# Antibody design against an Arcadin 1 domain-containing protein

The target is an Arcadin 1 domain-containing protein from Thermoprotei, possibly a single domain: MITIKGYVVSKTLVNDPTGGKMIAIQIVEERETPGPVITGTDETSQMMRDVMPLVQQLLRSMPMVGPLMSGKVPIPRLLIWLNEDEAEALGPRLDVGDAVEIRIDNGKLELVKV

Starting antibody Fv (H: heavy, L: light, each numbered sequentially; unprefixed residues are the target's): VH: QVQLVQSGAEVKKPGSSVKVSCKASGYKLSKSAMHWVRQAPGQGLEWIGYIYLSFDIIEYNQKFKDKATITADESTNTAYMELSSLRSEDTAVYYCARDKKVIDYWGQGTLVTVSS VL: DIQMTQSPSTLSASVGDRVTITCSASSSINFVHWYQQKPGKAPKLLIYTTSKLQSGVPARFSGSGSGTEFTLTISSLQPDDFATYYCHQDYISPFTFGQGTKVEVK

Backbone model:
Amino acid sequence: MITIKGYVVSKTLVNDPTGGKMIAIQIVEERETPGPVITGTDETSQMMRDVMPLVQQLLRSMPMVGPLMSGKVPIPRLLIWLNEDEAEALGPRLDVGDAVEIRIDNGKLELVKV
Amino acid sequence: QVQLVQSGAEVKKPGSSVKVSCKASGYKLSKSAMHWVRQAPGQGLEWIGYIYLSFDIIEYNQKFKDKATITADESTNTAYMELSSLRSEDTAVYYCARDKKVIDYWGQGTLVTVSS
Amino acid sequence: DIQMTQSPSTLSASVGDRVTITCSASSSINFVHWYQQKPGKAPKLLIYTTSKLQSGVPARFSGSGSGTEFTLTISSLQPDDFATYYCHQDYISPFTFGQGTKVEVK
């Protein structure tokens, strides 16, 4: 079993690309940013430099861009869009700021409010 | 037979506050989002925010975050919007509007006039 | 923020005219909704999801477009159609309206 620890960063009404509305729930994990310098010459270090601007662009498109200035980065872990009936059927109610675990085991994914 | 009936017009002095009501009938207010939209005299429509009570979601246009407070009361099937620290540029008609898949029904509007 | 810009701002037309109103989004969106508003009245939904007609709306109204460019068309203008028309996006918050297009008697 793999466990991802995060928190609900947003729960919002969004449009369904085919028409109508959905509830979008976003769970992030806070990570310390890498050190101030990435100067390695290996392939991993080069890939990180090439990808970092894209990662930052994705994070800026999210409601919580501010944490980048604090040295902690909100890493997306789960984004789920549920129609209204699916969101209502979701077990424990998830609210913004709730600590959650995403548990992955043998083809099952479980959201547990901590 | 969805209907949204808003409270009557208000005349307010600068610096005061006002609370506009929107009573829903023909559906449960808690089961869909309720938006608030304003229209200054002779101007276009400006989105303020919404409440979706059954999911405990409230979202504001950042412009109105410190101006408007949106609430709802499921037992009376009524949504509310309170405007604080009123200024003359807050003079507008304020609409509530139901969002079931799309914004499909609007209240009749409430004129809030802010003058000294 | 996505800005919705309508063109023209005012349109003078006669009964029977074909009327076309455009709505431009500052960045790509999936669809728009169109509203009609008459003086002293609340807006009324005409078209949702770019091209779907709301119940009770006459078939002379139609919508099309994608990406950043959307249109509302009235195939043969009727006396009841003199009003202001707004496009609306609910793709990215803050949800925004176009500035409006007033269709008035020539």
């Amino acid at each position: 079993m793999i466990t991802i620890k995060g928190y609900v960063v947003s729960k919002t009404l969004v449009n369904d690309p085919t028409g109508g509305k959905m509830i979008a729930i976003q769970i992030v994990e806070e990570r310390e940013t890498p050190g101030p310098v990435i100067t390695g010459t290996d392939e991993t270090s080069q890939m990180m430099r090439d990808v970092m601007p894209l990662v930052q662009q994705l994070l800026r498109s999210m409601p919580m861009v501010g944490p980048l200035m604090s040295g902690k980065v909100p890493i997306p872990r789960l984004l789920i869009w549920l129609n209204e009936d699916e969101a209502e059927a979701l077990g424990p109610r998830l609210d913004v700021g709730d600590a959650v675990e995403i548990r992955i085991d043998n083809g099952k994914l479980e959201l547990v409010k901590v | 037979q969805v209907q949204l009936v808003q409270s009557g017009a208000e005349v307010k002095k600068p610096g005061s506050s006002v609370k506009v009501s929107c009573k829903a009938s023909g559906y449960k207010l808690s089961k869909s989002a309720m938006h608030w939209v304003r229209q200054a005299p002779g101007q276009g429509l400006e989105w303020i925010g919404y409440i979706y009570l059954s999911f405990d979601i409230i979202e504001y246009n950042q412009k109105f975050k410190d101006k408007a407070t949106i609430t709802a009361d499921e037992s009376t099937n009524t949504a509310y919007m309170e405007l604080s620290s009123l200024r003359s540029e807050d003079t507008a008609v304020y609409y509530c509007a139901r969002d079931k898949k799309v914004i499909d029904y609007w209240g009749q509007g409430t004129l809030v006039t802010v003058s000294s | 923020d996505i800005q919705m810009t309508q063109s023209p701002s005012t349109l003078s037309a006669s009964v029977g005219d074909r009327v076309t109103i455009t709505c431009s989004a500052s960045s790509s969106i999936n669809f728009v909704h169109w509203y009609q508003q008459k003086p002293g009245k609340a807006p009324k939904l005409l078209i949702y999801t770019t091209s779907k007609l709301q119940s009770g709306v006459p078939a002379r109204f139609s919508g099309s477009g994608s990406g950043t460019e959307f249109t509302l068309t009235i195939s043969s203008l009727q006396p009841d159609d003199f009003a202001t028309y707004y496009c609306h996006q609910d793709y990215i918050s803050p949800f925004t309206f176009g500035q409006g297009t007033k269709v008035e008697v020539k």

All structures and outcomes here are computed, not measured, and real binding may differ.

## CDR-H2 and the light-chain loops

Q: What do H:S54K and L:F31Y do to the starting design?

A: They are predicted to improve binding, and this variant becomes the running best. H:Ser54 had no stable partner, whereas lysine reaches Glu88 for a salt bridge. L:Tyr31 keeps phenylalanine's packing against Asn15, Asp16, Pro17 and Gly19 and adds hydrogen bonds to the Asp16 and Gly20 backbone. Either edit could be responsible.

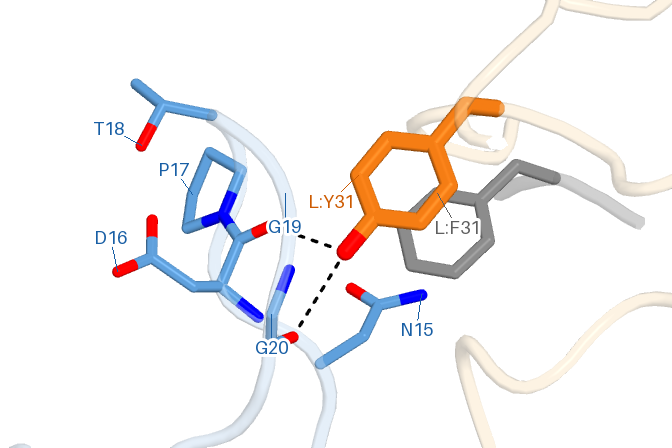
L:F31Y beside Asn15 to Gly20, with the old side chain gray, the new one orange and target residues blue. Each close-up shows one of several predicted models, with close polar atoms joined by dashes; the text goes by what most predictions agree on, which may be fewer bonds.

Q: How do H:D99S and L:D90Y fare?

A: Predicted binding is far weaker, so both are dropped. The two aspartates, in CDR-H3 and CDR-L3, each formed a salt bridge with Lys21. Both bridges disappear, along with one hydrogen bond to Asn15 from L:90. Leaving the lysine without its acidic partners probably outweighs the new backbone bonds nearby.

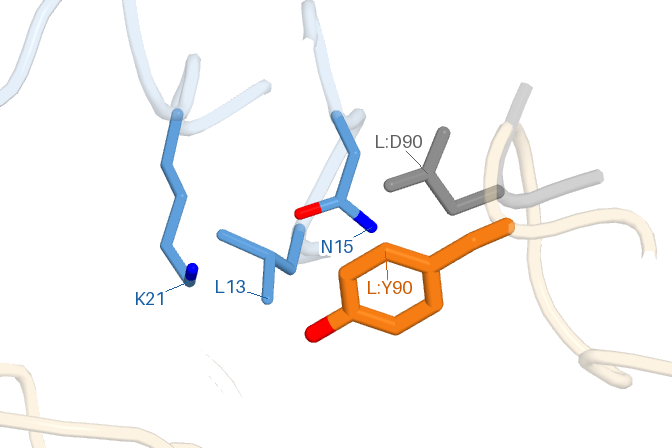
L:D90Y with Leu13, Asn15 and Lys21.

Q: What about L:D90T with L:F95I?

A: This variant ranks lower and is set aside. Threonine keeps the backbone bond to Asn15 but loses aspartate's other hydrogen bond and its bridge to Lys21. Isoleucine gives up L:Phe95's faint contact with Leu13. Either loss may matter.

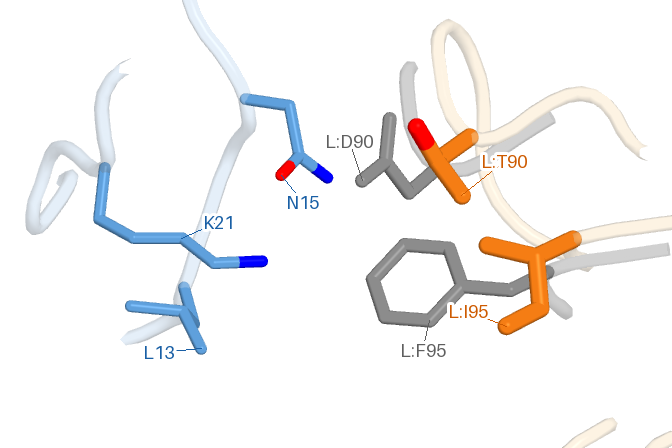
L:D90T and L:F95I with Leu13, Asn15 and Lys21.

Q: What follows from H:L53W and L:I92N?

A: The ranking is about the same, and neither is kept. H:Leu53's backbone bond to Arg93 gives way to a glancing contact, and L:Asn92 loses isoleucine's packing against Pro53 and Gln57. These contacts seem dispensable.

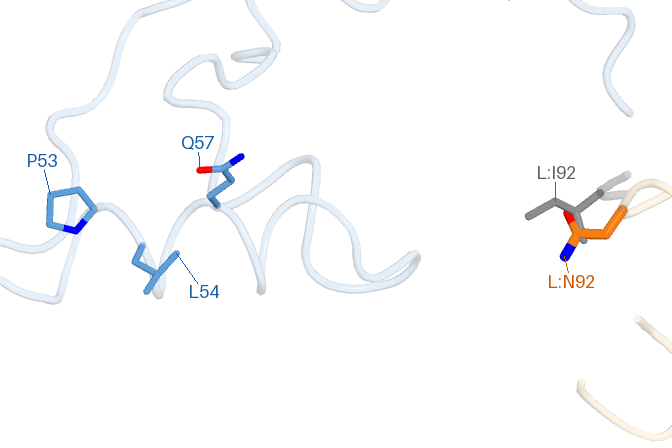
L:I92N near Pro53, Leu54 and Gln57.

Q: What does H:D56N do alone?

A: It is predicted to bind more tightly and joins the running best. In CDR-H2, aspartate formed a salt bridge with Arg93 but sat close to the like-charged Asp95. Neutral asparagine packs against both and hydrogen-bonds to Asp95. Replacing repulsion with a hydrogen bond appears to be worth more than the bridge.

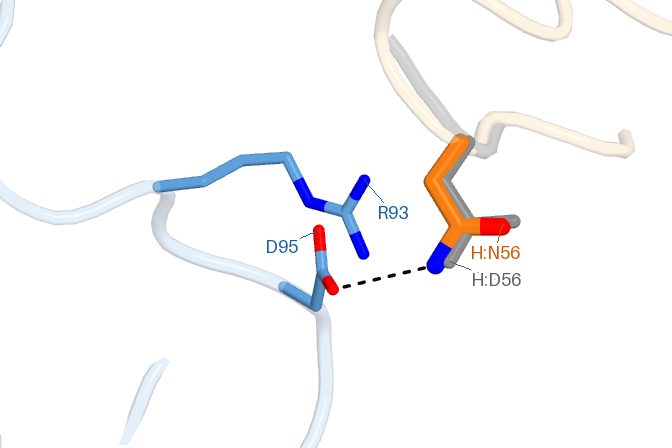
H:D56N with Arg93 and Asp95.

## Around the target's Asn15, Lys21 and Glu84

Q: How do L:N30D and L:D90E compare with the running best?

A: They are predicted to impair binding and are discarded. In CDR-L1, L:Asp30 loses asparagine's hydrogen bond to Asn15 and its contact with Pro17. The longer L:Glu90 still pairs with Lys21 but retains only its backbone hydrogen bond to Asn15. Both edits thus cost a bond to Asn15, a plausible explanation.

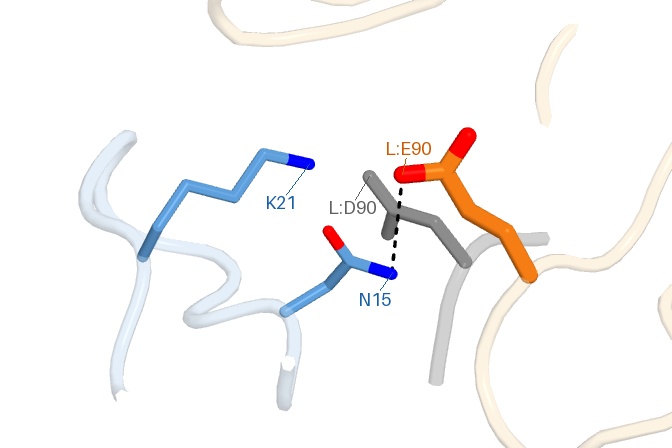
L:D90E with Asn15 and Lys21.

Q: What happens with H:F55H and H:K101E?

A: Predicted binding is essentially unchanged, so the running best stays. H:His55 gains a hydrogen bond to Glu84 but loses phenylalanine's packing against Ala87 and Glu88. In CDR-H3, H:Glu101 contacts Gly20 and Lys21 just as lysine did.

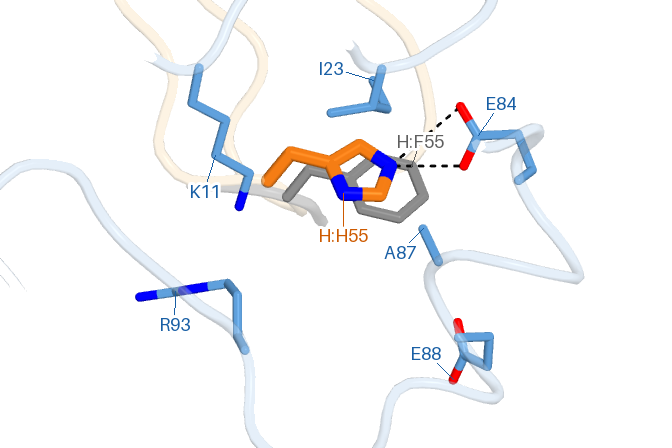
H:F55H among Lys11, Ile23, Glu84, Ala87, Glu88 and Arg93.

Q: What is the effect of L:Y91N?

A: The variant is less likely to bind, by the model, and is dropped. Asparagine still touches Asn15 from CDR-L3, but L:Asn30 loses its hydrogen bond to that residue. The aromatic ring may help hold this cluster in place.

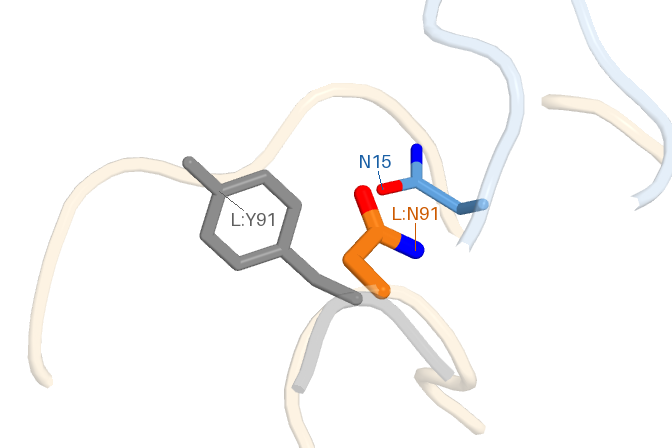
L:Y91N beside Asn15.

Q: What does H:F55H do by itself?

A: It ranks about level and is not adopted. Histidine keeps the backbone bond to Lys11 and the packing against Ile23, while trading contact with Ala87 and Glu88 for a hydrogen bond to Glu84. H:Lys54 also forms a bridge to Glu84. Polar gains seem to balance lost packing.

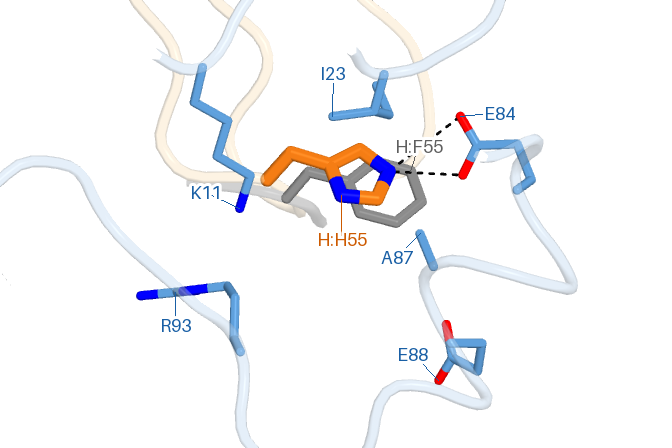
H:F55H with Lys11, Ile23, Glu84, Ala87, Glu88 and Arg93.

Q: And H:F55H together with L:N30D?

A: Predicted binding is weaker, and the pair is left behind. Histidine again bonds to Glu84, while L:Asp30 loses the bond to Asn15 and only grazes Pro17. Since H:F55H alone is neutral, L:N30D is the likelier cause. Unlike asparagine's amide, a carboxylate cannot donate a hydrogen bond.

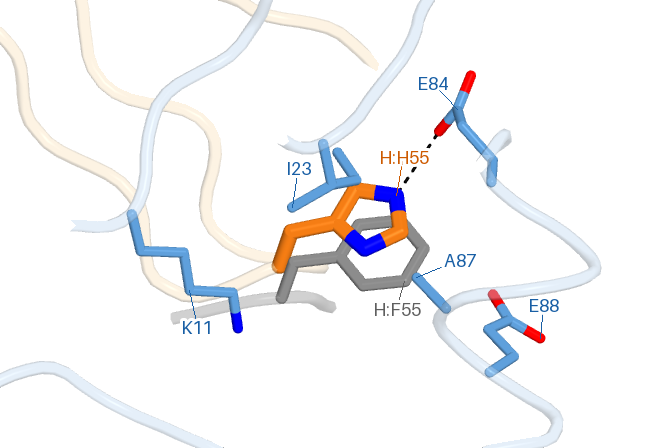
H:F55H near Lys11, Ile23, Glu84, Ala87 and Glu88.

Q: How does L:Y91F fare?

A: The ranking hardly moves, and tyrosine stays. Phenylalanine packs against Asn15 in the same way. Together with L:Y91N, this suggests that the ring matters and the hydroxyl does not.

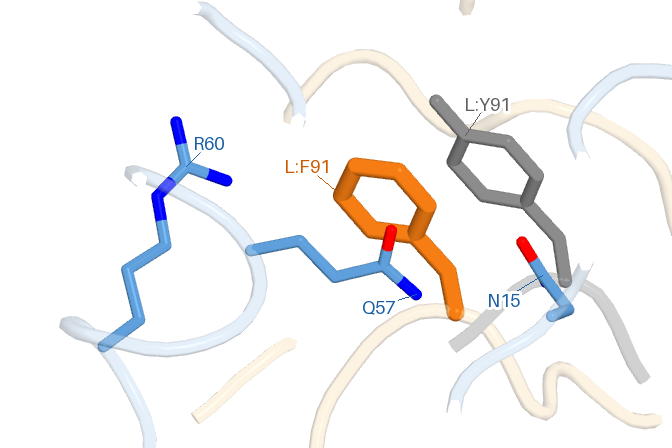
L:Y91F with Asn15, Gln57 and Arg60.

Q: What about H:F55H with L:D90E?

A: This variant is predicted to bind more weakly and is not kept. Histidine makes its usual exchange, but L:Glu90 loses the side-chain bond to Asn15 and, this time, the bridge to Lys21. Glutamate's extra methylene probably fits poorly where aspartate serves both partners.

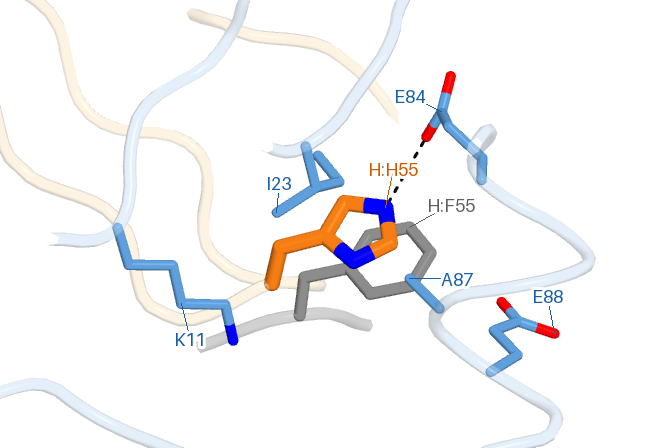
H:F55H beside Lys11, Ile23, Glu84, Ala87 and Glu88.

Q: What does H:K101E do alone?

A: Predicted binding stays about the same, so lysine remains. Both residues pack against Gly20 and bond to Lys21 through their backbone, which may explain why reversing the charge matters so little.

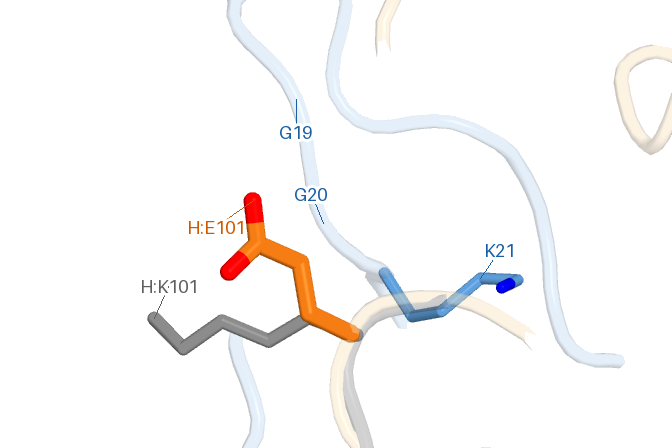
H:K101E with Gly19, Gly20 and Lys21.

## Around the target's Leu13 and Arg93

Q: What comes of H:F55H with L:F95W?

A: Predicted binding is stronger, and both edits enter the running best. Where L:Phe95 only brushed Leu13, the larger tryptophan packs against Leu13 and Lys21. H:His55 and H:Lys54 engage Glu84 as they did with H:F55H alone. That edit was neutral, so tryptophan probably supplies the gain, though it is never tested separately.

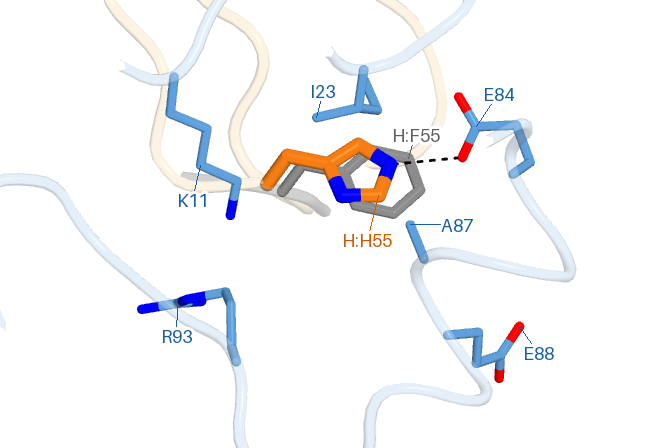
H:F55H amid Lys11, Ile23, Glu84, Ala87, Glu88 and Arg93.

Q: How do H:Y50H and L:N30S perform?

A: They rank lower, leaving the running best unchanged. In CDR-H2, the shorter H:His50 still packs against Leu13 but loses tyrosine's hydrogen bond to its backbone. L:Ser30 touches Pro17 but no longer bonds to Asn15. Either missing bond could account for the decline.

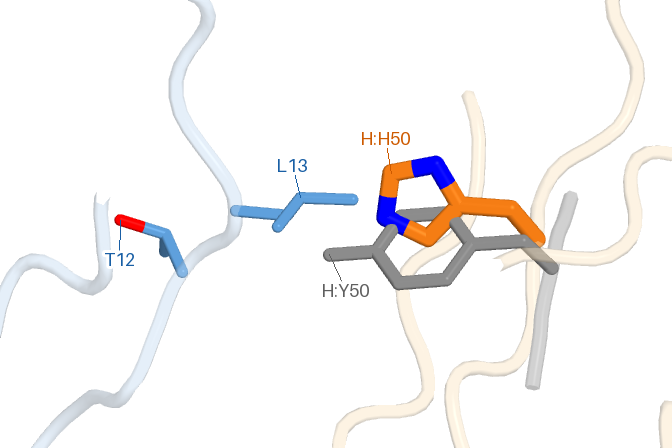
H:Y50H with Thr12 and Leu13.

Q: What is the result of H:N56R and H:V102L?

A: The pair is predicted to impair binding and is not carried forward. H:Arg56 forms a salt bridge with Asp95 but lies near the positive Arg93, mirroring the earlier aspartate's conflict. H:Leu102 loses valine's slight contact with Lys21, and neighboring H:Lys101 loses its contacts too. Charge repulsion may contribute, but the edits cannot be separated.

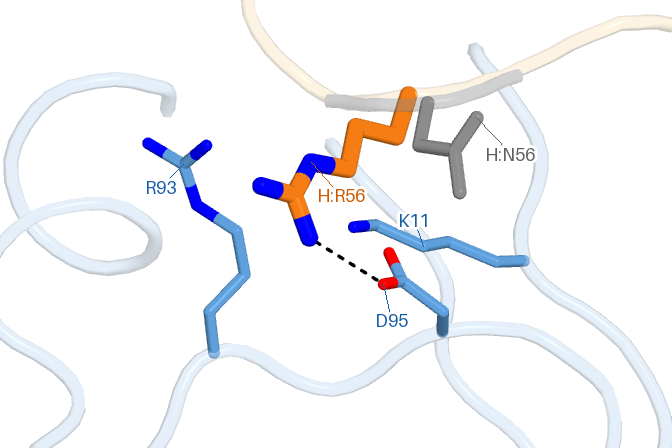
H:N56R with Lys11, Arg93 and Asp95.

## The resulting interface

The overall best carries H:S54K, H:F55H, H:D56N, L:F31Y and L:F95W. It ranks far higher than the start, and its interface is predicted with confidence.

Final sequence: VH: QVQLVQSGAEVKKPGSSVKVSCKASGYKLSKSAMHWVRQAPGQGLEWIGYIYLKHNIIEYNQKFKDKATITADESTNTAYMELSSLRSEDTAVYYCARDKKVIDYWGQGTLVTVSS VL: DIQMTQSPSTLSASVGDRVTITCSASSSINYVHWYQQKPGKAPKLLIYTTSKLQSGVPARFSGSGSGTEFTLTISSLQPDDFATYYCHQDYISPWTFGQGTKVEVK

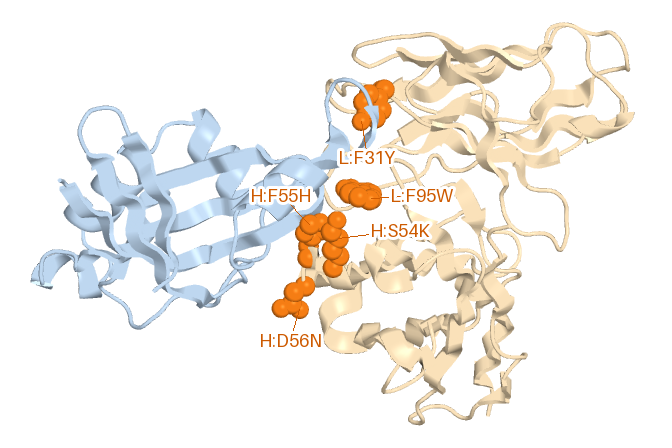
The final complex, with the target pale blue, the binder pale orange and side chains that differ from the start as orange spheres.

## What this target wants

The predictions favor acidic partners for Lys21, at H:Asp99 and L:Asp90, and a hydrogen-bond network around Asn15 from L:Asp90 and L:Asn30. Every variant that replaces one of these three binder residues ranks lower, although each also carries a second edit.

They also favor aromatic side chains along the target's Leu13 to Gly20 stretch: tryptophan at L:95, tyrosine or phenylalanine at L:91, and tyrosines at H:50 and L:31 that can bond to the target's backbone. In CDR-H2, H:Tyr52 and H:Lys54 meet Glu84, H:Ile57 packs against Ile23, and H:55 accepts phenylalanine or histidine. Between the oppositely charged Arg93 and Asp95, neutral asparagine suits H:56 best of the residues tried.

By the model, avoid a charge at H:56, even a conservative swap at L:90 or L:30, and loss of the ring at L:91. H:53, H:101 and L:92 appear more forgiving.